# Designing a minibinder for a PadR-domain protein

The target is the transcription regulator PadR N-terminal domain-containing protein from Halorientalis.

Target sequence: MTEGESSTTTDVTYPDLSAFQRDVLIILRRLESSDEDSYGLAIKRHLEDRYDDDVNHGRLYPNLDELVELGLVERGEIDKRTNRYTLTADGLALLQSHADSLDELLD

Starting binder sequence: LSEAEKALKFMLENAFYNYYYYEKGGGDDFDDFDDSEFEALAIRHADEFLAEFGDEDDLTAEDFVDWLEAQ

Here is the predicted structure of the unmutated complex.
Amino acid sequence: MTEGESSTTTDVTYPDLSAFQRDVLIILRRLESSDEDSYGLAIKRHLEDRYDDDVNHGRLYPNLDELVELGLVERGEIDKRTNRYTLTADGLALLQSHADSLDELLD
Amino acid sequence: LSEAEKALKFMLENAFYNYYYYEKGGGDDFDDFDDSEFEALAIRHADEFLAEFGDEDDLTAEDFVDWLEAQ
Repeated sequence: MTEGESSTTTDVTYPDLSAFQRDVLIILRRLESSDEDSYGLAIKRHLEDRYDDDVNHGRLYPNLDELVELGLVERGEIDKRTNRYTLTADGLALLQSHADSLDELLD
Repeated sequence: LSEAEKALKFMLENAFYNYYYYEKGGGDDFDDFDDSEFEALAIRHADEFLAEFGDEDDLTAEDFVDWLEAQ
């Protein structure tokens, strides 16, 4: 893989993200794997299950919007009143790269 | 408690939050709401909608929010 081939990806790296934002990406991948619709409340409830604690709407929505602005998450619609949030190719690549680095470290 | 009824109610609650965050000035003032009161409000309106229209097939989040706007 050459350095030039990633010129279309975001400049954002995994360490640039907050722990909460990293967990959002993980939850989005989990929802995708289980073929569940990834709307805000679904993401919120999965995060709450992960943390065993409440997650405020006022924390979640701005962080989802920031991940969209960073190019890691795409905001689409299930219908006109229900947004769906999915990993972009860049978001998935960022998670995969981090997973690969952990695999390298732990082997 | 059928899974279809739970899923519909969950979608209505989500539509309430989505509407308030993106369409009703909540994007700038979202932190003004007590989160527990906000959730209770969403649940109450979803329950009211379902009490009135719950017999109908094919209810959607769009139907619910259109009803909310008419309140």

All structures and binding effects here are computed rather than measured, so they may be mistaken.

## The first helix and the approach to target H57

The first candidate combines Y22E, F38I and D66N. The binder's Y22 lies against target Y61, D65 and R75 and hydrogen-bonds to D65 and Y85; its F38 grazes target H57, and its D66 forms a salt bridge with target R81. How does predicted affinity change?

It falls, and the binder cannot be placed reliably. Losing the ring and the salt bridge could both hurt, but their effects are inseparable here.

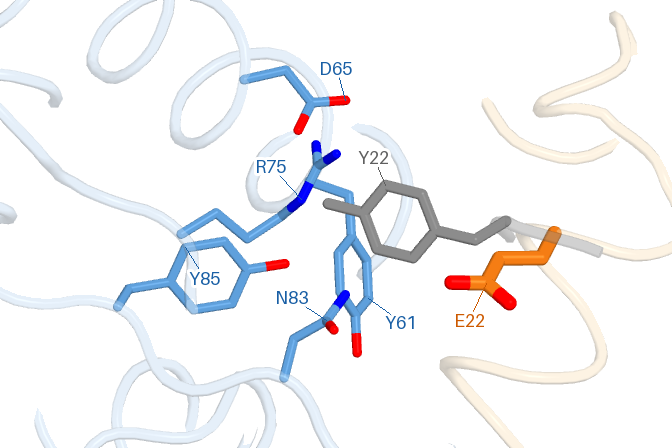
Y22E overlaid on the earlier pose, with the old side chain gray, the new one orange, and target Y61, D65, R75 and Y85 blue. Dashes in these pictures mark polar contacts in a single prediction; only those that persist from model to model count as bonds in the text.

Binder N14 rests against target Y39 and L41 and hydrogen-bonds to the backbone of G40 and L41, while binder A15 brushes target R81. Do N14Y and A15Q make a weaker or stronger partner?

Far weaker, the prediction suggests, with no dependable binding arrangement. Tyrosine may be too bulky so close to the target's backbone.

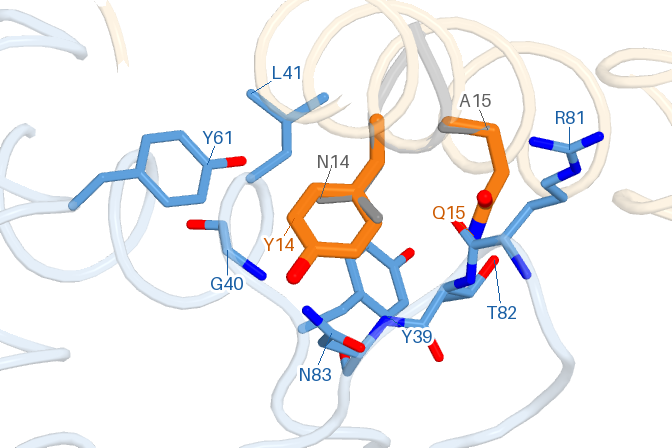
N14Y and A15Q overlaid on the earlier pose, near target Y39, L41 and R81.

Binder D34 sits in a loop, without lasting target contact. What does D34S do to binding?

It enhances predicted binding, giving the best design so far. The serine only skims target H57, but elsewhere binder F30 gains a backbone hydrogen bond to that histidine and binder Y17 meets target K44, while binder M11 and E39 lose contacts. Removing a charge from this acidic stretch may let it settle differently.

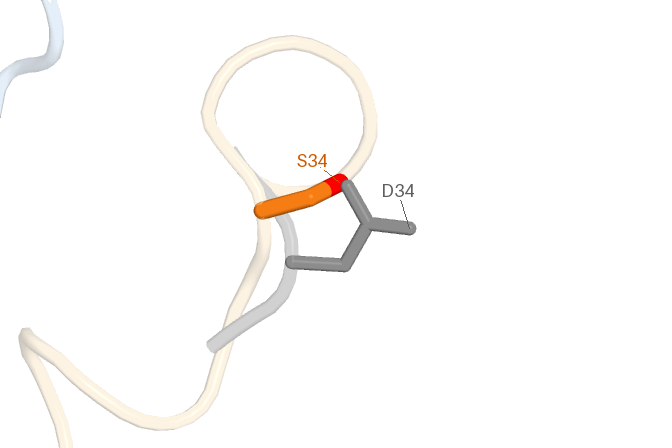
D34S, with no target residue close enough to draw.

Does N14M, replacing the binder asparagine that bonds to the backbone of target G40 and L41, affect binding?

It seems to: predicted binding weakens sharply, and no convincing complex forms. Methionine is flexible but, like tyrosine, may need more room than this spot offers.

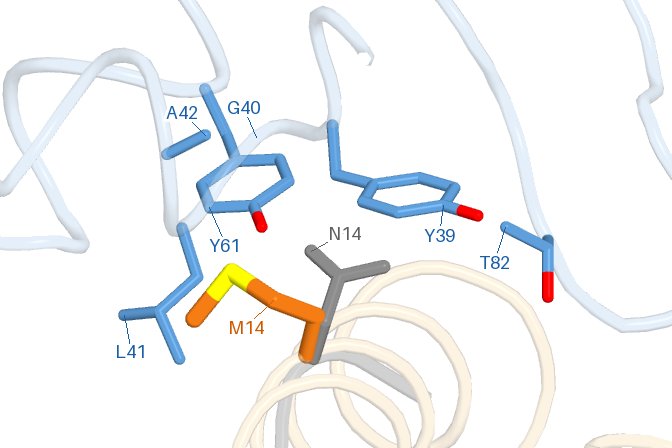
N14M overlaid on the earlier pose, beside target Y39, G40 and L41.

Binder D35 pairs with target K44 and contacts N56 and H57, but also sits near the target's negative E48. Binder F38 leans on target H57. What affinity change is expected from D35N with F38M?

An increase, and both substitutions are carried forward. N35 hydrogen-bonds to target K44 and touches D54, M38 stays against target H57, and binder F33 gains a backbone bond to that histidine. Relief of charge repulsion is plausible, though either substitution could be responsible.

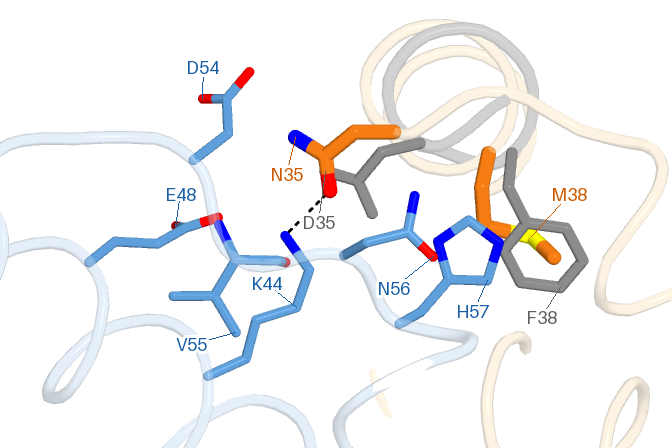
D35N and F38M among target K44, E48, D54 and H57.

## Around target Y61 and R81

Binder Y17 nestles among target L41, K44, H57 and Y61, and binder E69 pairs with target R81. Do Y17M and E69Q tighten or loosen the modelled complex?

They loosen it greatly. M17 keeps only target Y61, and Q69 hardly reaches target R81. Lost aromatic packing and lost charge pairing may both contribute.

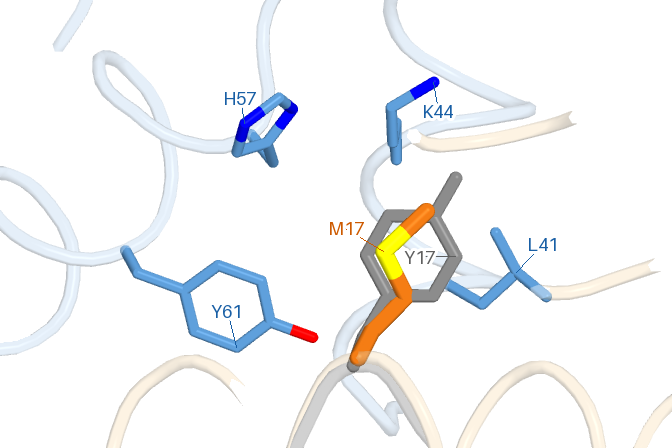
Y17M with target L41, K44, H57 and Y61.

Binder E23 lies along target R81 and forms a salt bridge with it. What happens to predicted affinity with E23N?

It falls. The shorter, neutral asparagine makes only glancing contact with the arginine, suggesting that glutamate's reach and charge are useful here.

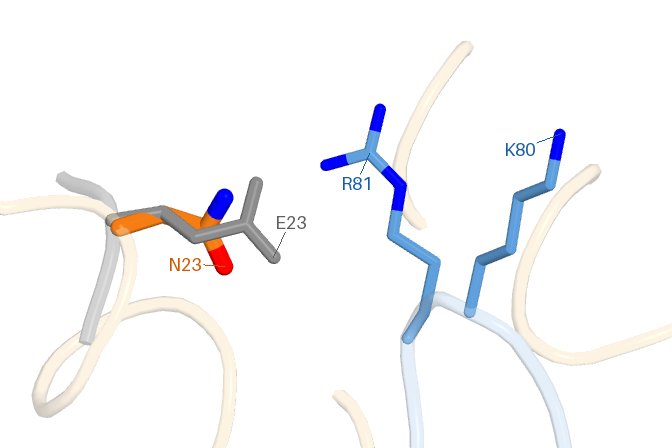
E23N beside target K80 and R81.

Next to the binder's well-packed Y17, its N18 hydrogen-bonds to target N83 and the backbone of R81. Is a candidate with Y17R and N18V a weaker or stronger partner?

Much weaker in the model, which finds no trustworthy placement. Arginine would bring positive charge near target K44, and valine's side chain cannot hydrogen-bond; either could be the problem.

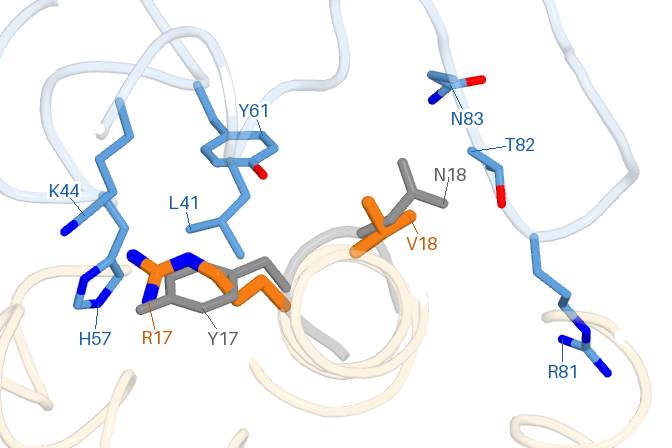
Y17R and N18V overlaid on the earlier pose, near target K44, Y61, R81 and N83.

Binder N35 contacts target K44 and D54, and binder E62 rests on target R81. What is the expected affinity change for N35Y with E62M?

A large decrease, leaving the binding geometry uncertain. Tyrosine may crowd a polar patch, while methionine removes an acid near the target's K80 and R81.

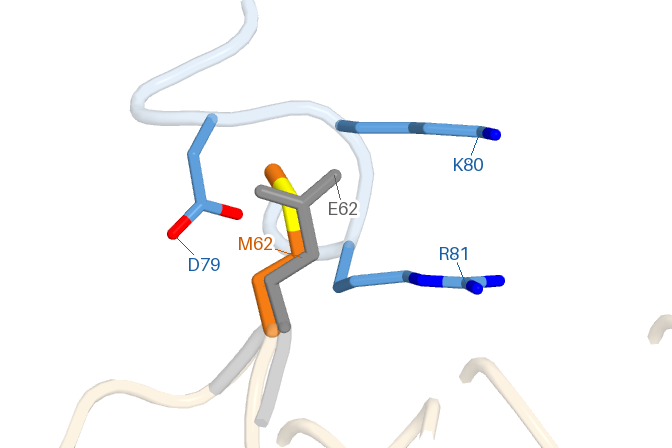
E62M overlaid on the earlier pose, beside target D79, K80 and R81.

Binder M11 now only brushes target Y39, while N14 still holds the target's backbone and E69 still pairs with target R81. Do M11E, N14Q and E69I together affect binding?

Apparently so: predicted binding weakens severely, without a well-defined complex. Another longer residue at position 14 fits the crowding idea, though the other substitutions could share the blame.

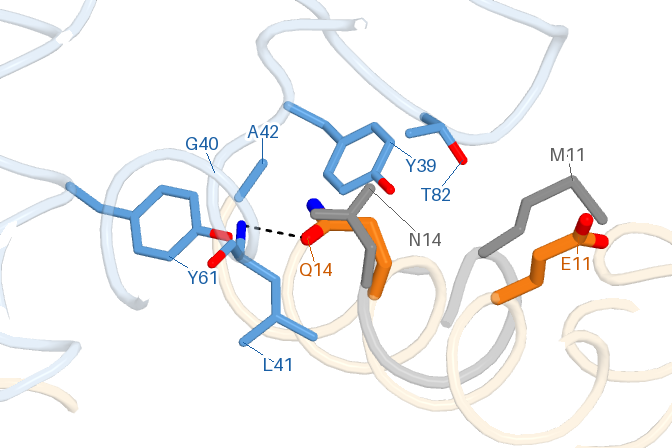
N14Q and M11E near target Y39, G40, L41 and T82.

Binder A61, in the fourth helix, lightly touches target D79, R81 and T82. Does A61Y tighten or loosen the modelled complex?

It loosens it markedly, and the binder finds no clear seat. A gap that accepts a methyl group probably cannot hold a ring.

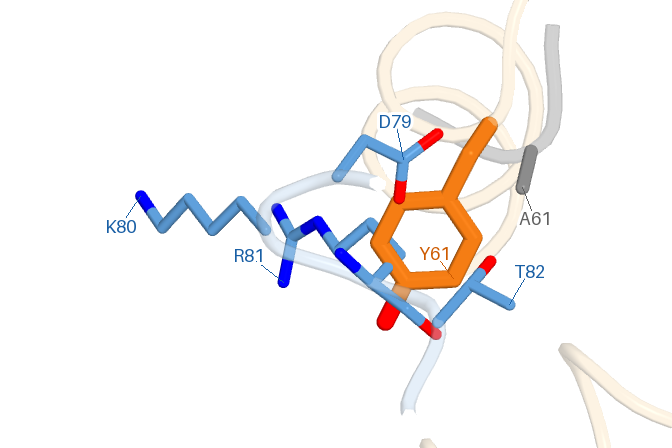
A61Y overlaid on the earlier pose, against target D79, R81 and T82.

## Target N83 and the edges of the interface

Binder N18 bonds to target N83 and the backbone of R81. How does predicted affinity respond to N18D?

It rises, and this becomes the best design so far. D18 lies against target N83 and bonds to its backbone instead of that of R81; binder Y22 also reaches target N83. Aspartate is similar in size but a stronger hydrogen-bond acceptor, which may suit this backbone.

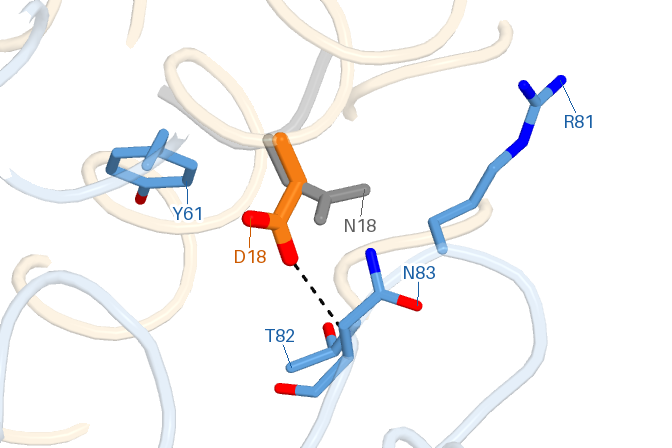
N18D with target Y61, R81, T82 and N83.

Binder E13 grazes target L41, and binder F33 bonds through its backbone to target H57. What do E13L and F33V do to binding?

They impair predicted binding, although both contacts survive. Elsewhere, binder N35 loses its bond to target K44, and binder E62 a salt bridge with target K80. Contacts at the substituted positions don't explain the decline.

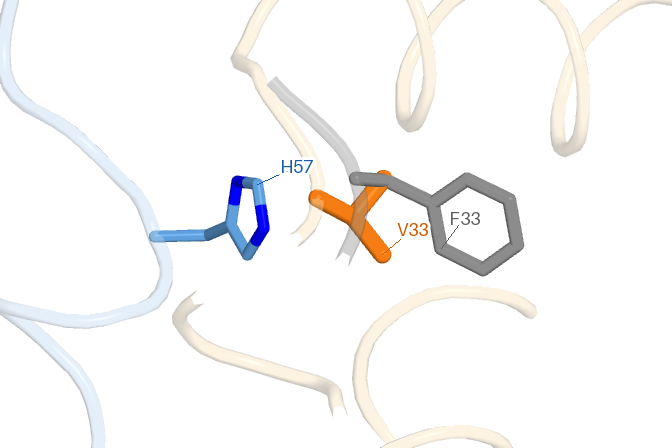
F33V beside target H57.

Does A61K, replacing the binder alanine that skirts target D79, R81 and T82, affect binding?

It seems to: predicted binding is far weaker, with no reliable fit. Lysine could in principle pair with target D79, but as with tyrosine, size probably matters more.

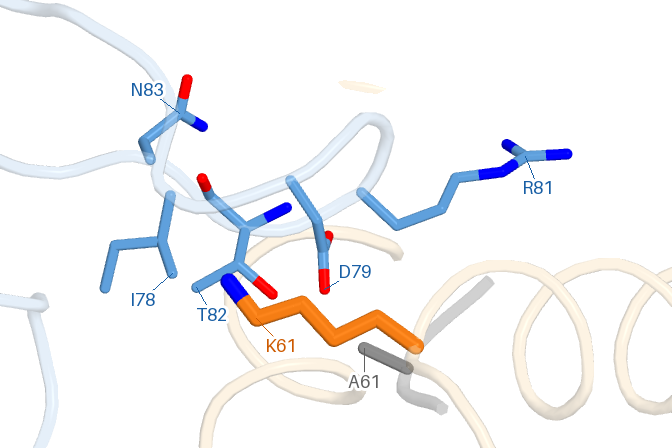
A61K overlaid on the earlier pose, near target D79, R81 and T82.

Binder D31, in the second helix, just reaches target G58. What affinity change is expected from D31F?

None to speak of, so the substitution is not kept here. The ring settles onto target G58 and P62, a reminder that added contact need not improve a design.

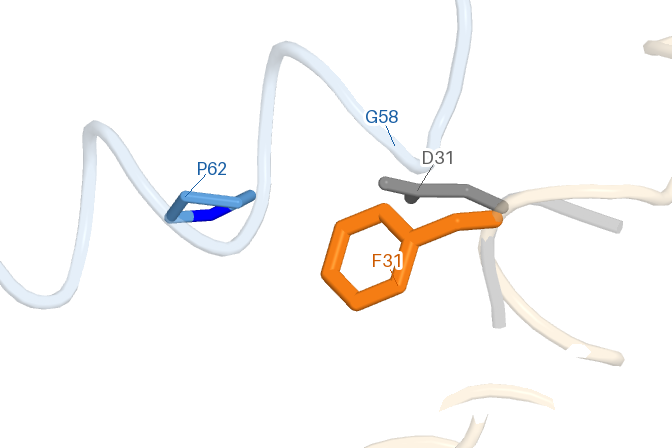
D31F with target G58 and P62.

Binder N35 hydrogen-bonds to target K44, and binder D66 pairs with target R81. Do N35I and D66W tighten or loosen the modelled complex?

They loosen it considerably. I35 touches target N56 instead, W66 makes no lasting contact, and binder F30 loses its backbone bond to target H57. Hydrophobic side chains seem poor replacements for these polar links.

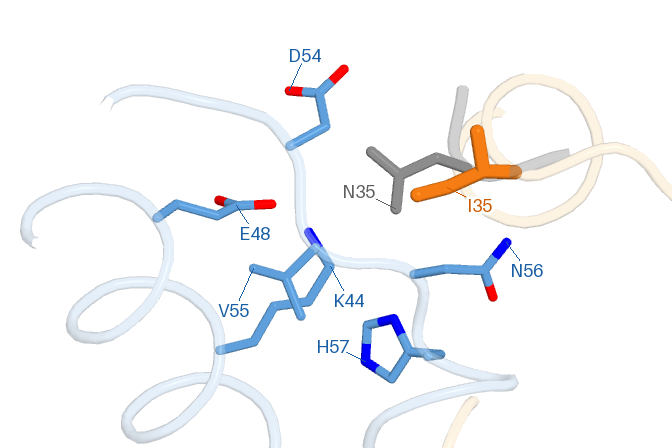
N35I among target K44, E48, N56 and H57.

## The surface between target L41 and H57

Binder N14 still bonds to the backbone of target G40 and L41, binder D28 has no consistent contact, and binder D31 skims target G58. How does predicted affinity change with N14A, D28E and D31F?

It rises, and all three are carried forward. A14 fits against target Y39 and L41 without the hydrogen bonds, E28 stays clear, and F31 covers target G58 and P62. Binder E39 gains a salt bridge with target R45, and binder A61 a backbone bond to target D79. D31F alone made little difference, so the gain presumably involves another substitution or the combination. At position 14, small size appears more important than hydrogen bonding.

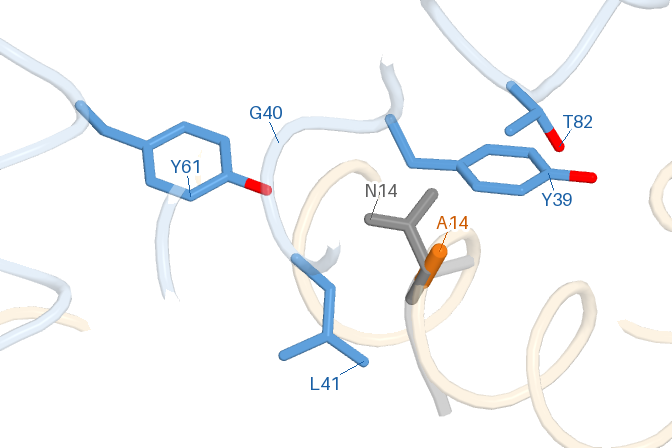
N14A beside target Y39, G40 and L41.

Binder Y17 touches target L41, K44, H57 and Y61. Is the Y17W candidate a weaker or stronger partner?

Far weaker, according to the prediction. Tryptophan keeps all those neighbors, so the contacts don't explain the loss. Given the methionine and arginine candidates, tyrosine's particular shape may matter.

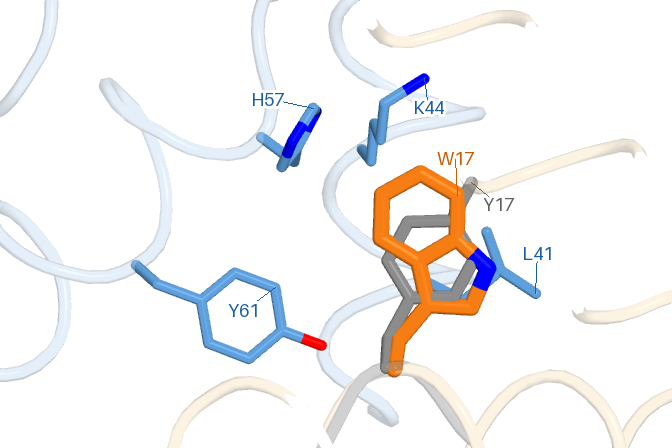
Y17W among target L41, K44, H57 and Y61.

Binder N35 now only brushes target K44, E48 and D54 through H57, while binder T60 grazes target D79. What do N35W and T60E do to binding?

They badly impair predicted binding. W35 presses on target N56 and H57, binder F30 and F33 lose their backbone bonds to that histidine, and E60 sits near the target's negative D79. Crowding and repulsion are both plausible causes.

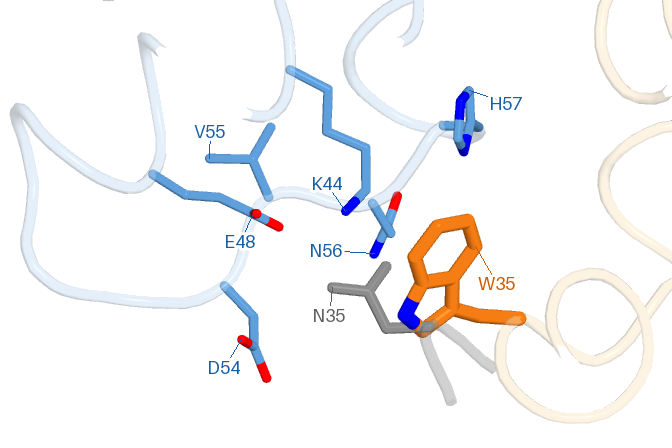
N35W near target K44, D54, N56 and H57.

## What this target wants from a binder

The best design overall carries N14A, N18D, D28E, D31F, D34S, D35N and F38M. It is predicted to bind far better than the starting design, with a confidently modelled interface.

Final sequence: LSEAEKALKFMLEAAFYDYYYYEKGGGEDFFDFSNSEMEALAIRHADEFLAEFGDEDDLTAEDFVDWLEAQ

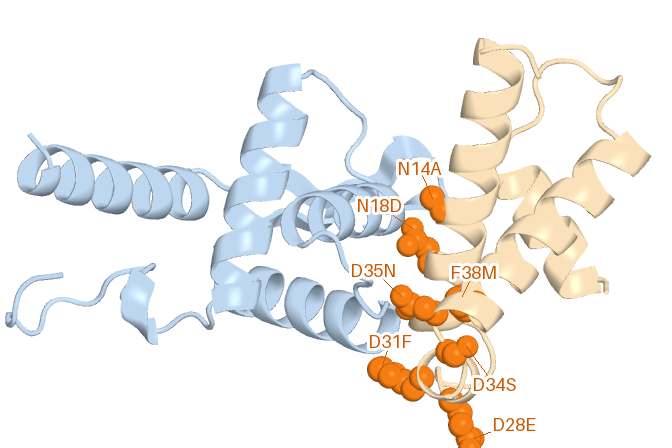
The final complex, with the target pale blue, the binder pale orange and side chains that differ from the start as orange spheres.

The predictions favor an aromatic first helix, with binder F10 and Y17 around target L41, and binder Y21 and Y22 against target Y61 and hydrogen-bonded to D65. Along that helix, they favor a small residue at 14, tyrosine at 17 and aspartate at 18, facing target N83.

They also favor acids at binder positions 23, 62, 66 and 69 around target R81, though only E23 is tested alone. Near target H57, they favor serine at binder position 34, asparagine at 35 together with methionine at 38, and intact backbone bonds from binder F30 and F33.

The substitutions to avoid, by these predictions, are those that enlarge binder positions 14 or 61, replace Y17, or strip acids from around target R81. Bulky hydrophobic residues at binder position 35 also look risky, although each is tried only alongside another substitution.